# Mutations in a helical minibinder for an archaeal tRNA methyltransferase

A tryptophan set on a helix, with a tyrosine one turn along, is the most distinctive residue of the site examined here. The target is tRNA (cytidine(56)-2'-O)-methyltransferase from a Candidatus Bathyarchaeota archaeon, and the binder is a 63-residue miniprotein. All structures and binding outcomes described here are computed, and none is measured.

Target sequence: MTITVLRLGHRPQRDKRLSTHLILCARALGAEKVIYTGMRDPRLEESIVSVVNEWGGSFDIEYTASHRGVIRNWDGKIVHLTMYGLQAHEASREVKEIDEPLLIVVGGAKVPWDVYEGADWNVSVTTQPHSEVSALAIFMHLLQGDMALQHEFPGGRLKITPNPKGKDVEIEGGRRGRGSAKTKSSEST

Starting binder: QSSEEDDDEFEKALERFMRQMAERYREYVREHGGHLSEEDLREFYQLFRRAFKQFLREWRRRQ

Co-folded model of the target and the binder:
Amino acid sequence: MTITVLRLGHRPQRDKRLSTHLILCARALGAEKVIYTGMRDPRLEESIVSVVNEWGGSFDIEYTASHRGVIRNWDGKIVHLTMYGLQAHEASREVKEIDEPLLIVVGGAKVPWDVYEGADWNVSVTTQPHSEVSALAIFMHLLQGDMALQHEFPGGRLKITPNPKGKDVEIEGGRRGRGSAKTKSSEST
Amino acid sequence: QSSEEDDDEFEKALERFMRQMAERYREYVREHGGHLSEEDLREFYQLFRRAFKQFLREWRRRQ
Repeated sequence: MTITVLRLGHRPQRDKRLSTHLILCARALGAEKVIYTGMRDPRLEESIVSVVNEWGGSFDIEYTASHRGVIRNWDGKIVHLTMYGLQAHEASREVKEIDEPLLIVVGGAKVPWDVYEGADWNVSVTTQPHSEVSALAIFMHLLQGDMALQHEFPGGRLKITPNPKGKDVEIEGGRRGRGSAKTKSSEST
Repeated sequence: QSSEEDDDEFEKALERFMRQMAERYREYVREHGGHLSEEDLREFYQLFRRAFKQFLREWRRRQ
């Protein structure tokens, strides 16, 4: 199962850190791509590309003007993370079994009804307010179990080797990192 | 066109729906003697899922 995340309603001046953390969380837990809507933010895209180059792996970031095309044209299954959804524990049992590309939709406030209608599952991680980053992390862990924490990121300039008493950082061979990141933008009507 | 007002109205309707479902859940627990088995929870999950899809269809018709 491949995982793509759709981040709704990014606002560069208000959500820079939140969107960055959400996208890095998605990458670290094994998503191959983030698509975001709202306002186009080239600095966000550059930041993510820089992280991929530094730390390795393949990961794409794409802007689109409208979520409707992404949802309508998605060739797989769609999960929407929302406080107004089904309990994540129950939903994850069904989602684990799919053998199709998965789109995880994460919105901010005022998510339009067509997102709820377009999703195969509307999922609540908890009934209490909390960060969408936390919701994404918990749900991706429920889907993958311990494998969520064990993804590999080859080709990075930096590598951390686990050490129970600290961390060991390596700089790979004096070469610049060659993570594979792409950026795209599309406007839809 | 007031798409922001439509989103606000949807959120209010969704909140009302969720309050109704919370009440139905509490009633469901009472009907089962205060304890739900795993099978009972799956049954309620399916009832909720169907009710949610119906709620969304009714909302769409008003648009």

Each variant is built on the best design so far, called the baseline, and compared with it. Mutations always refer to the binder. The starting design has no reliably predicted binding mode.

## R42W

R42W, in the binder's second helix, ranks far better than the start. The complex now takes on a defined arrangement, with Trp42 lying against Glu90, Arg93 and Glu94 on a target helix. These residues have charged tips but aliphatic stems, and a broad indole ring can plausibly cover the stems without bringing a charge of its own next to Arg93. This variant becomes the baseline.

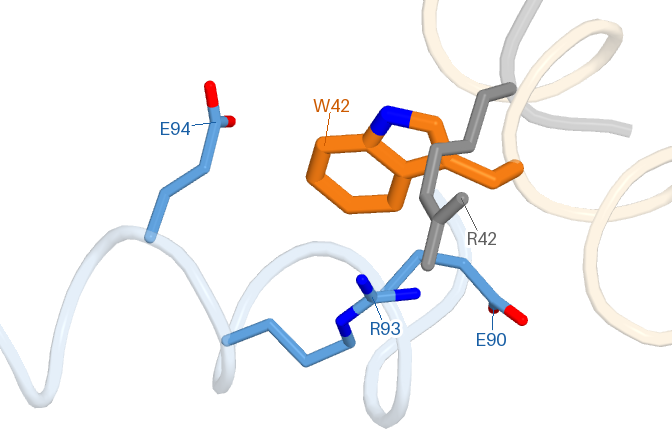
R42W beside target Glu90, Arg93 and Glu94, with the old side chain in gray, the new one in orange and target residues in blue. Each close-up shows one of several predicted models, with close polar atoms joined by dashes; the discussion ignores those that don't recur across predictions.

## F10T/Y45E

The pair F10T/Y45E is predicted to be strongly deleterious, and the complex can no longer be modelled with confidence. In the baseline, Phe10 of the first helix rests on target Trp113 and Tyr116. Tyr45 of the second helix touches target Leu86, Glu90, Ala91 and Glu94 and hydrogen-bonds to Glu94 and Trp121. Two rings disappear and an acid is introduced near two target glutamates, so either mutation could be responsible.

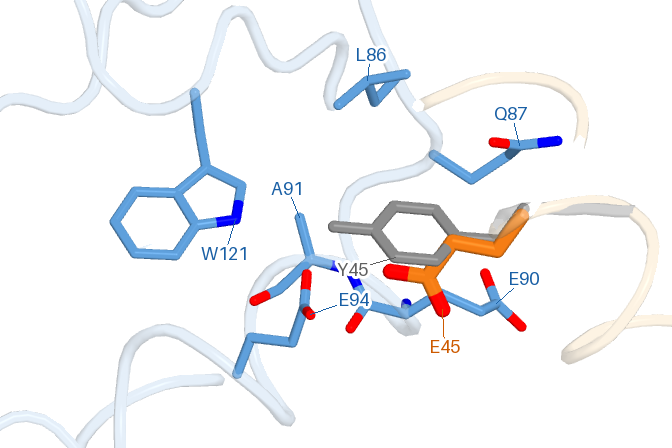
Y45E overlaid on the baseline pose, near target Leu86, Glu90, Glu94 and Trp121.

## R49E

With R49E, predicted binding is sharply reduced. Binder Arg49, one turn beyond Tyr45, lies along target Leu86 and Trp121, forms a salt bridge with Glu94 and hydrogen-bonds to the backbone of Asp120. Reversing its charge probably turns attraction to Glu94 into repulsion, and no dependable pose remains.

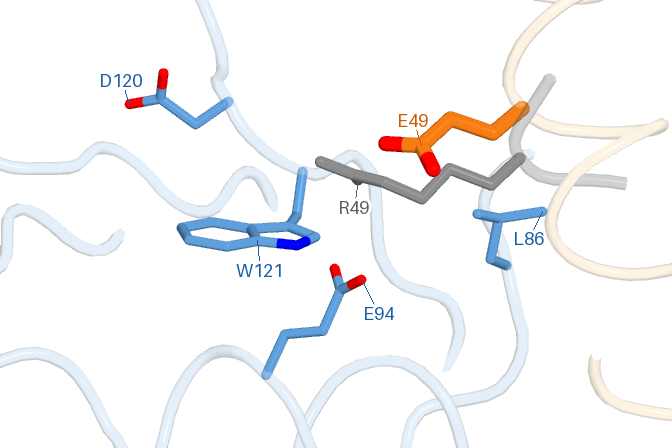
R49E with target Leu86, Glu94, Asp120 and Trp121.

## Y45F/R49K

Y45F/R49K ranks far worse and leaves the binder's placement uncertain, although both mutations are conservative. Phenylalanine lacks the hydroxyl that Tyr45 can offer to target Glu94 and Trp121. Lysine keeps the charge of Arg49 but has fewer hydrogen-bond donors. These polar details appear to matter, though this variant cannot apportion the loss.

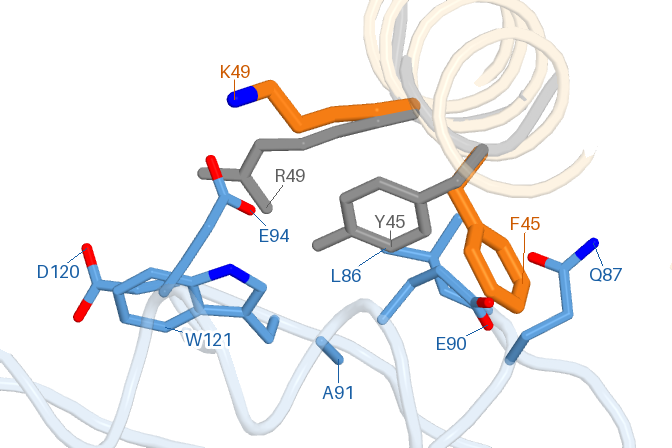
Y45F/R49K overlaid on the baseline pose, near target Leu86, Glu94, Asp120 and Trp121.

## F10L

On its own, F10L is predicted to be very harmful. Leucine preserves the hydrophobic character of Phe10, yet the model loses its defined binding mode. Target Trp113 and Tyr116 seem to need the reach and flat face of an aromatic partner.

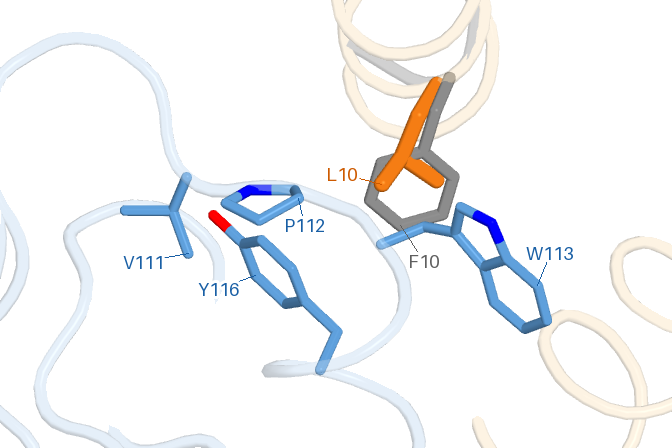
F10L overlaid on the baseline pose, near target Pro112, Trp113 and Tyr116.

## L56F

Predicted binding is greatly reduced by L56F, late in the second helix. Leu56 touches only target Tyr116, whereas Phe56 also reaches Trp113 and Glu117, and binder Asp7 gains a hydrogen bond to the Trp113 backbone. Elsewhere, binder Tyr45 loses its hydrogen bond to target Trp121, Arg49 its bond to the Asp120 backbone, and Phe52 its contact with Tyr84. The larger ring may shift the helix, adding local contacts at the expense of others along its length.

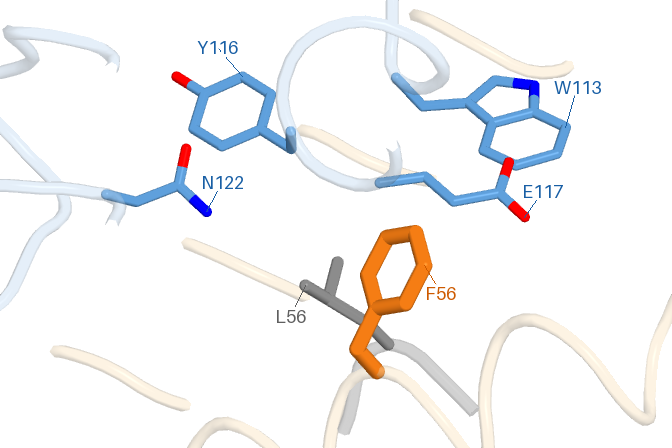
L56F with target Trp113, Tyr116, Glu117 and Asn122.

## L14F

L14F ranks far below the baseline. Leu14, on the first helix, packs against target Tyr84 and Tyr116, and with phenylalanine in its place no credible pose is found. The ring may fit poorly against the two tyrosines, but the contacts do not establish why.

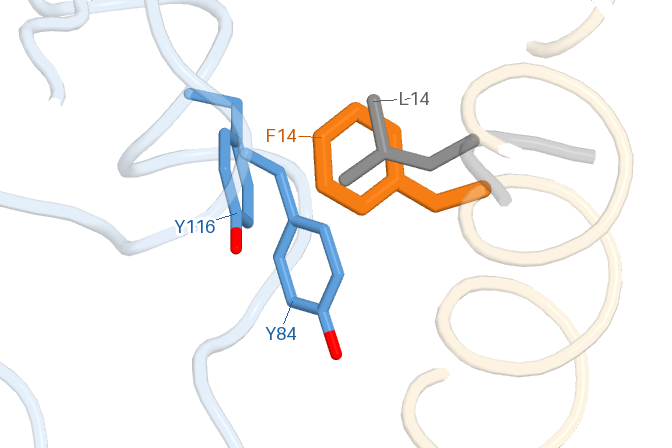
L14F with target Tyr84 and Tyr116.

## E11Y/L14Y

The double mutation E11Y/L14Y is predicted to be roughly neutral. Glu11 only grazes target Tyr84 and Lys110, while Tyr11 packs against Val111 and Tyr116 and hydrogen-bonds to both, to the valine through its backbone. Tyr14 keeps the leucine's partners and adds a hydrogen bond to the target's Tyr84 backbone. Binder Asp7 also bonds to the target's Trp113 backbone.

These gains may be offset by binder Glu15 and Phe52 losing contact with target Tyr84. A ring can evidently fit at position 14 in this setting, so bulk alone does not explain L14F. The baseline stays as it is.

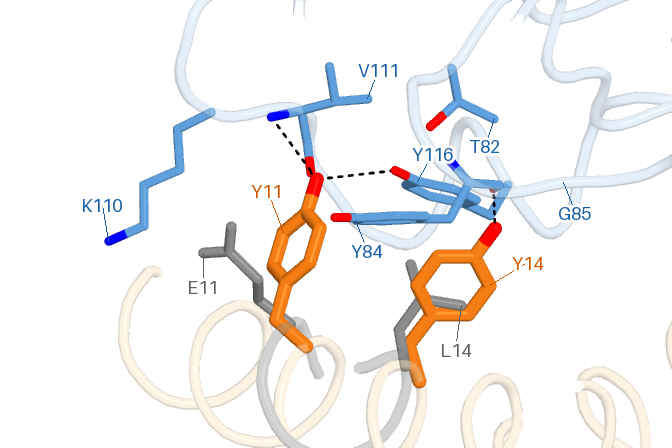
E11Y/L14Y with target Tyr84, Lys110, Val111 and Tyr116.

## F52Y

F52Y is predicted to be beneficial. Phe52, on the second helix, sits against the target loop of Tyr84, Gly85 and Leu86 and against Asn122 on a strand. Tyrosine keeps all this packing and adds a hydrogen bond to the Tyr84 backbone, the likely source of the gain, since loops often leave backbone groups free for a partner. Binder Asp7 gains a bond to the target's Trp113 backbone, while Arg49 loses its bond to Asp120. F52Y joins R42W in the baseline.

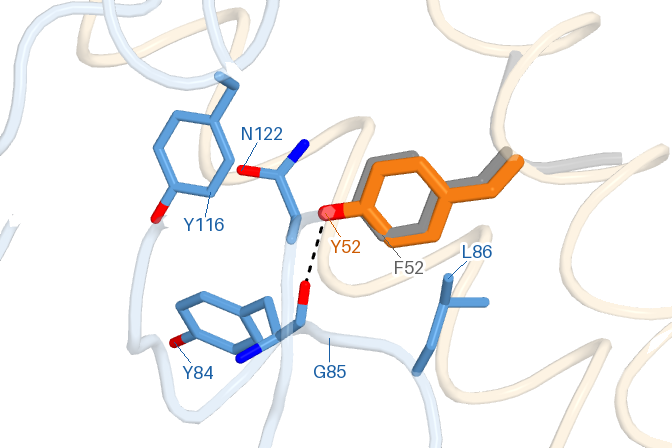
F52Y with target Tyr84, Gly85, Leu86 and Asn122.

## F10L with Tyr52 present

Made on the new baseline, F10L again ranks far worse. Phe10 still lies against target Trp113 and Tyr116, and leucine again leaves the pose unresolved. The added hydrogen bond from binder Tyr52 apparently cannot make up for the missing ring.

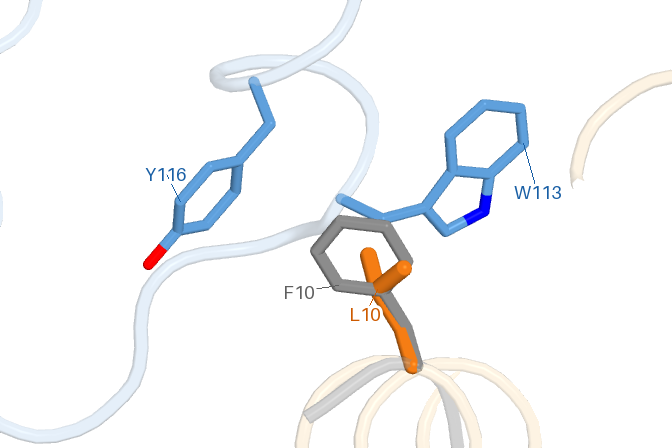
F10L overlaid on the baseline pose, near target Trp113 and Tyr116.

## F44Y/Y45L

For F44Y/Y45L, predicted binding is much reduced, and no convincing complex emerges. Binder Phe44 only brushes target Gln87, whereas Tyr45 packs broadly and hydrogen-bonds to target Glu94 and Trp121. Leucine supplies neither ring nor hydroxyl, making Y45L the likelier cause, although it is not tested alone.

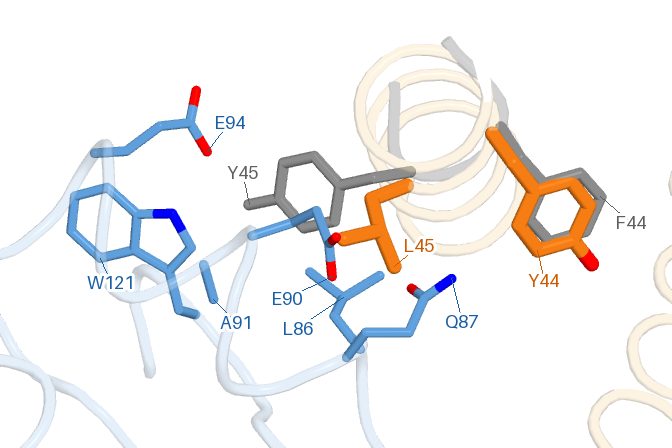
F44Y/Y45L overlaid on the baseline pose, near target Leu86, Gln87, Glu94 and Trp121.

## W42E/Q63L

W42E/Q63L is predicted to be harmful. Glu42 forms a salt bridge with target Arg93, but gives up the tryptophan's packing and sits close to the like charges of Glu90 and Glu94. At the binder's C-terminus, Leu63 touches target Trp113 just as glutamine does. Binder Gln46 gains a hydrogen bond to target Glu94, and Tyr45 loses its bond to Trp121. The contacts point mainly to position 42, where one salt bridge seems a poor exchange for a ring covering mixed charges.

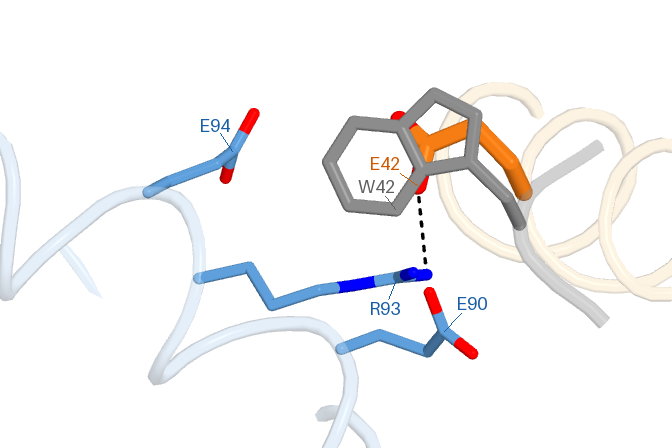
W42E with target Glu90, Arg93 and Glu94.

## Q46K/W59I

Together, Q46K and W59I rank far worse. Both lie on the second helix, where Gln46 makes marginal contact with target Glu94 and Trp59 packs against target Trp113. Neither replacement keeps a consistent contact, so the lysine finds no lasting salt bridge. Binder Tyr45 also loses its hydrogen bond to target Trp121, and Phe48 leaves Gln87. Isoleucine may be too short to reach Trp113, though the two effects cannot be separated.

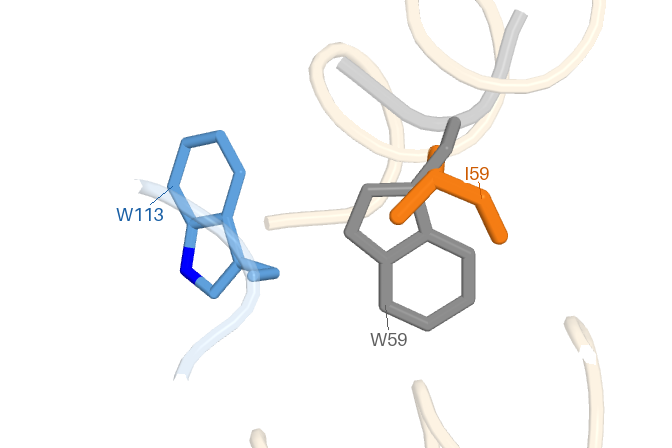
W59I with target Trp113.

## F10L/E15L

The combination F10L/E15L is predicted to be highly deleterious, with no well-defined pose. Besides removing the ring that meets target Trp113 and Tyr116, it replaces binder Glu15, which touches and hydrogen-bonds to target Tyr84. F10L alone does comparable damage, so all that can be said of E15L is that it offers no rescue.

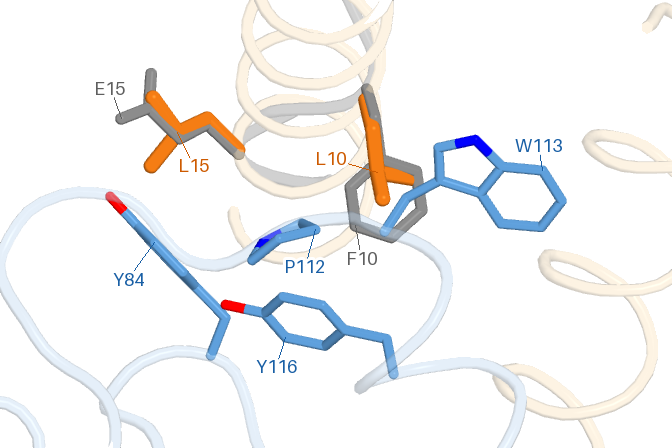
F10L/E15L overlaid on the baseline pose, near target Tyr84, Trp113 and Tyr116.

## L14E

L14E greatly reduces predicted binding, and the binder has no settled position. A carboxylate replaces the leucine that packs against target Tyr84 and Tyr116. Shielding that charge from water between aromatic rings is probably costly.

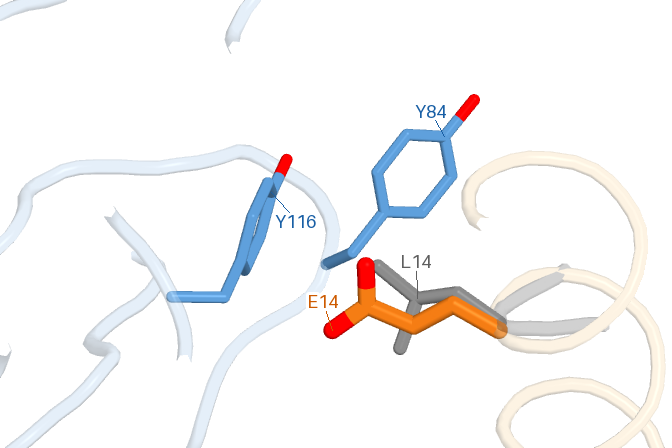
L14E overlaid on the baseline pose, near target Tyr84 and Tyr116.

## L41E

Predicted binding is essentially unchanged by L41E. Leucine and glutamate at this second-helix position both only skim target Glu90. The same substitution that is so damaging at position 14 is tolerated here, presumably because the side chain lies at the rim of the interface. The mutation is not carried forward.

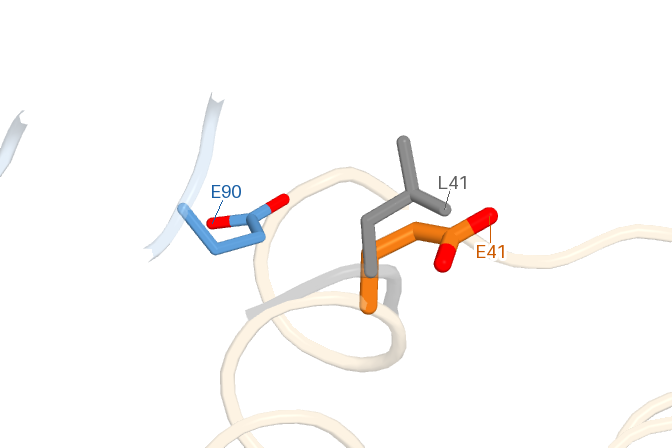
L41E with target Glu90.

## E11M/W59F

E11M/W59F ranks better. In this baseline, binder Glu11 packs against target Tyr84 alone, while Met11 reaches both Tyr84 and Tyr116, and its flexible, nonpolar chain plausibly suits these rings. Phe59 preserves the contact with target Trp113 that is lost with isoleucine. The new contact is at position 11, but neither mutation is tested alone, so the gain belongs to the pair. Both enter the baseline.

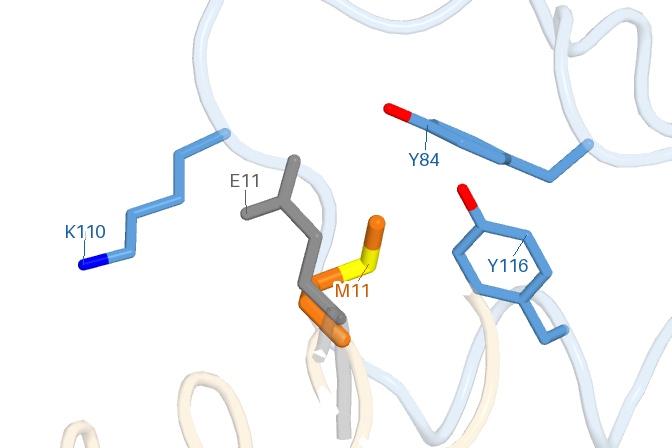
E11M with target Tyr84, Lys110 and Tyr116.

## R49K

By itself, R49K is predicted to be harmless, ranking about level with the baseline. Lys49 keeps the salt bridge to target Glu94 and the packing on Leu86, losing only the contact with Trp121. Positive charge therefore seems to matter more than arginine specifically. This also implicates the missing Tyr45 hydroxyl in Y45F/R49K, although that variant has a different baseline. Arg49 is retained.

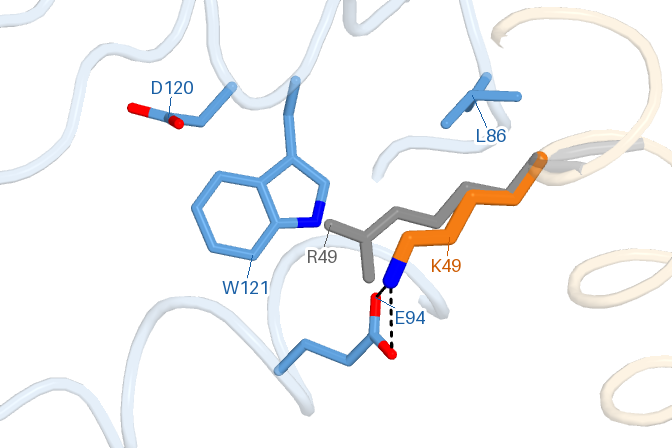
R49K with target Leu86, Glu94, Asp120 and Trp121.

## The resulting design

The best design overall carries E11M/R42W/F52Y/W59F. It ranks far better than the start, and its interface is predicted with confidence.

Final binder: QSSEEDDDEFMKALERFMRQMAERYREYVREHGGHLSEEDLWEFYQLFRRAYKQFLREFRRRQ

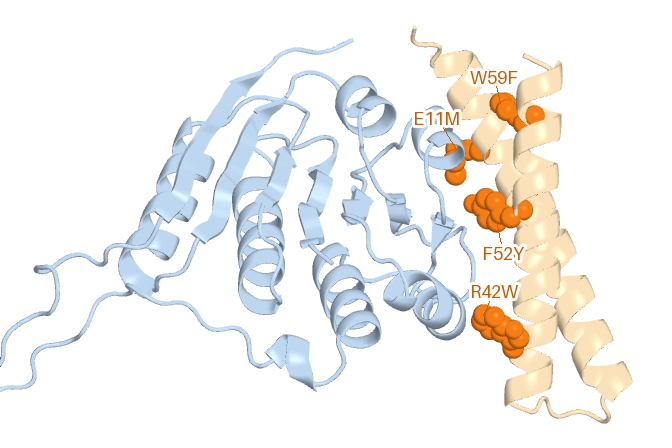
The final complex, with the target in pale blue, the binder in pale orange and side chains that differ from the start as orange spheres.

## What the predictions favor at this site

Against the target's Glu90, Arg93 and Glu94, the predictions favor a broad, uncharged ring at binder position 42, where tryptophan gives the largest gain. Alongside it, they favor tyrosine at 45, able both to pack and to hydrogen-bond, and arginine or lysine at 49 to pair with target Glu94. Tyrosine at 52 covers the target's Gly85 and Leu86 while bonding to the Tyr84 backbone.

The aromatic patch of target Tyr84, Trp113 and Tyr116 is best served by phenylalanine at binder position 10, leucine at 14 and 56, and methionine at 11 combined with phenylalanine at 59. Binder Glu4 and Asp8 form salt bridges with target Lys110, as Arg60 does with target Glu117, but their contributions are untested.

The predictions argue against removing the ring at binder position 10, placing an acid at 14 or 49, or putting phenylalanine at 14 or 56. Variants that replace Trp42 or Tyr45, or lose the ring at 59, also rank worse, though each carries a second mutation. Extra contacts are favored when the existing packing along both helices survives.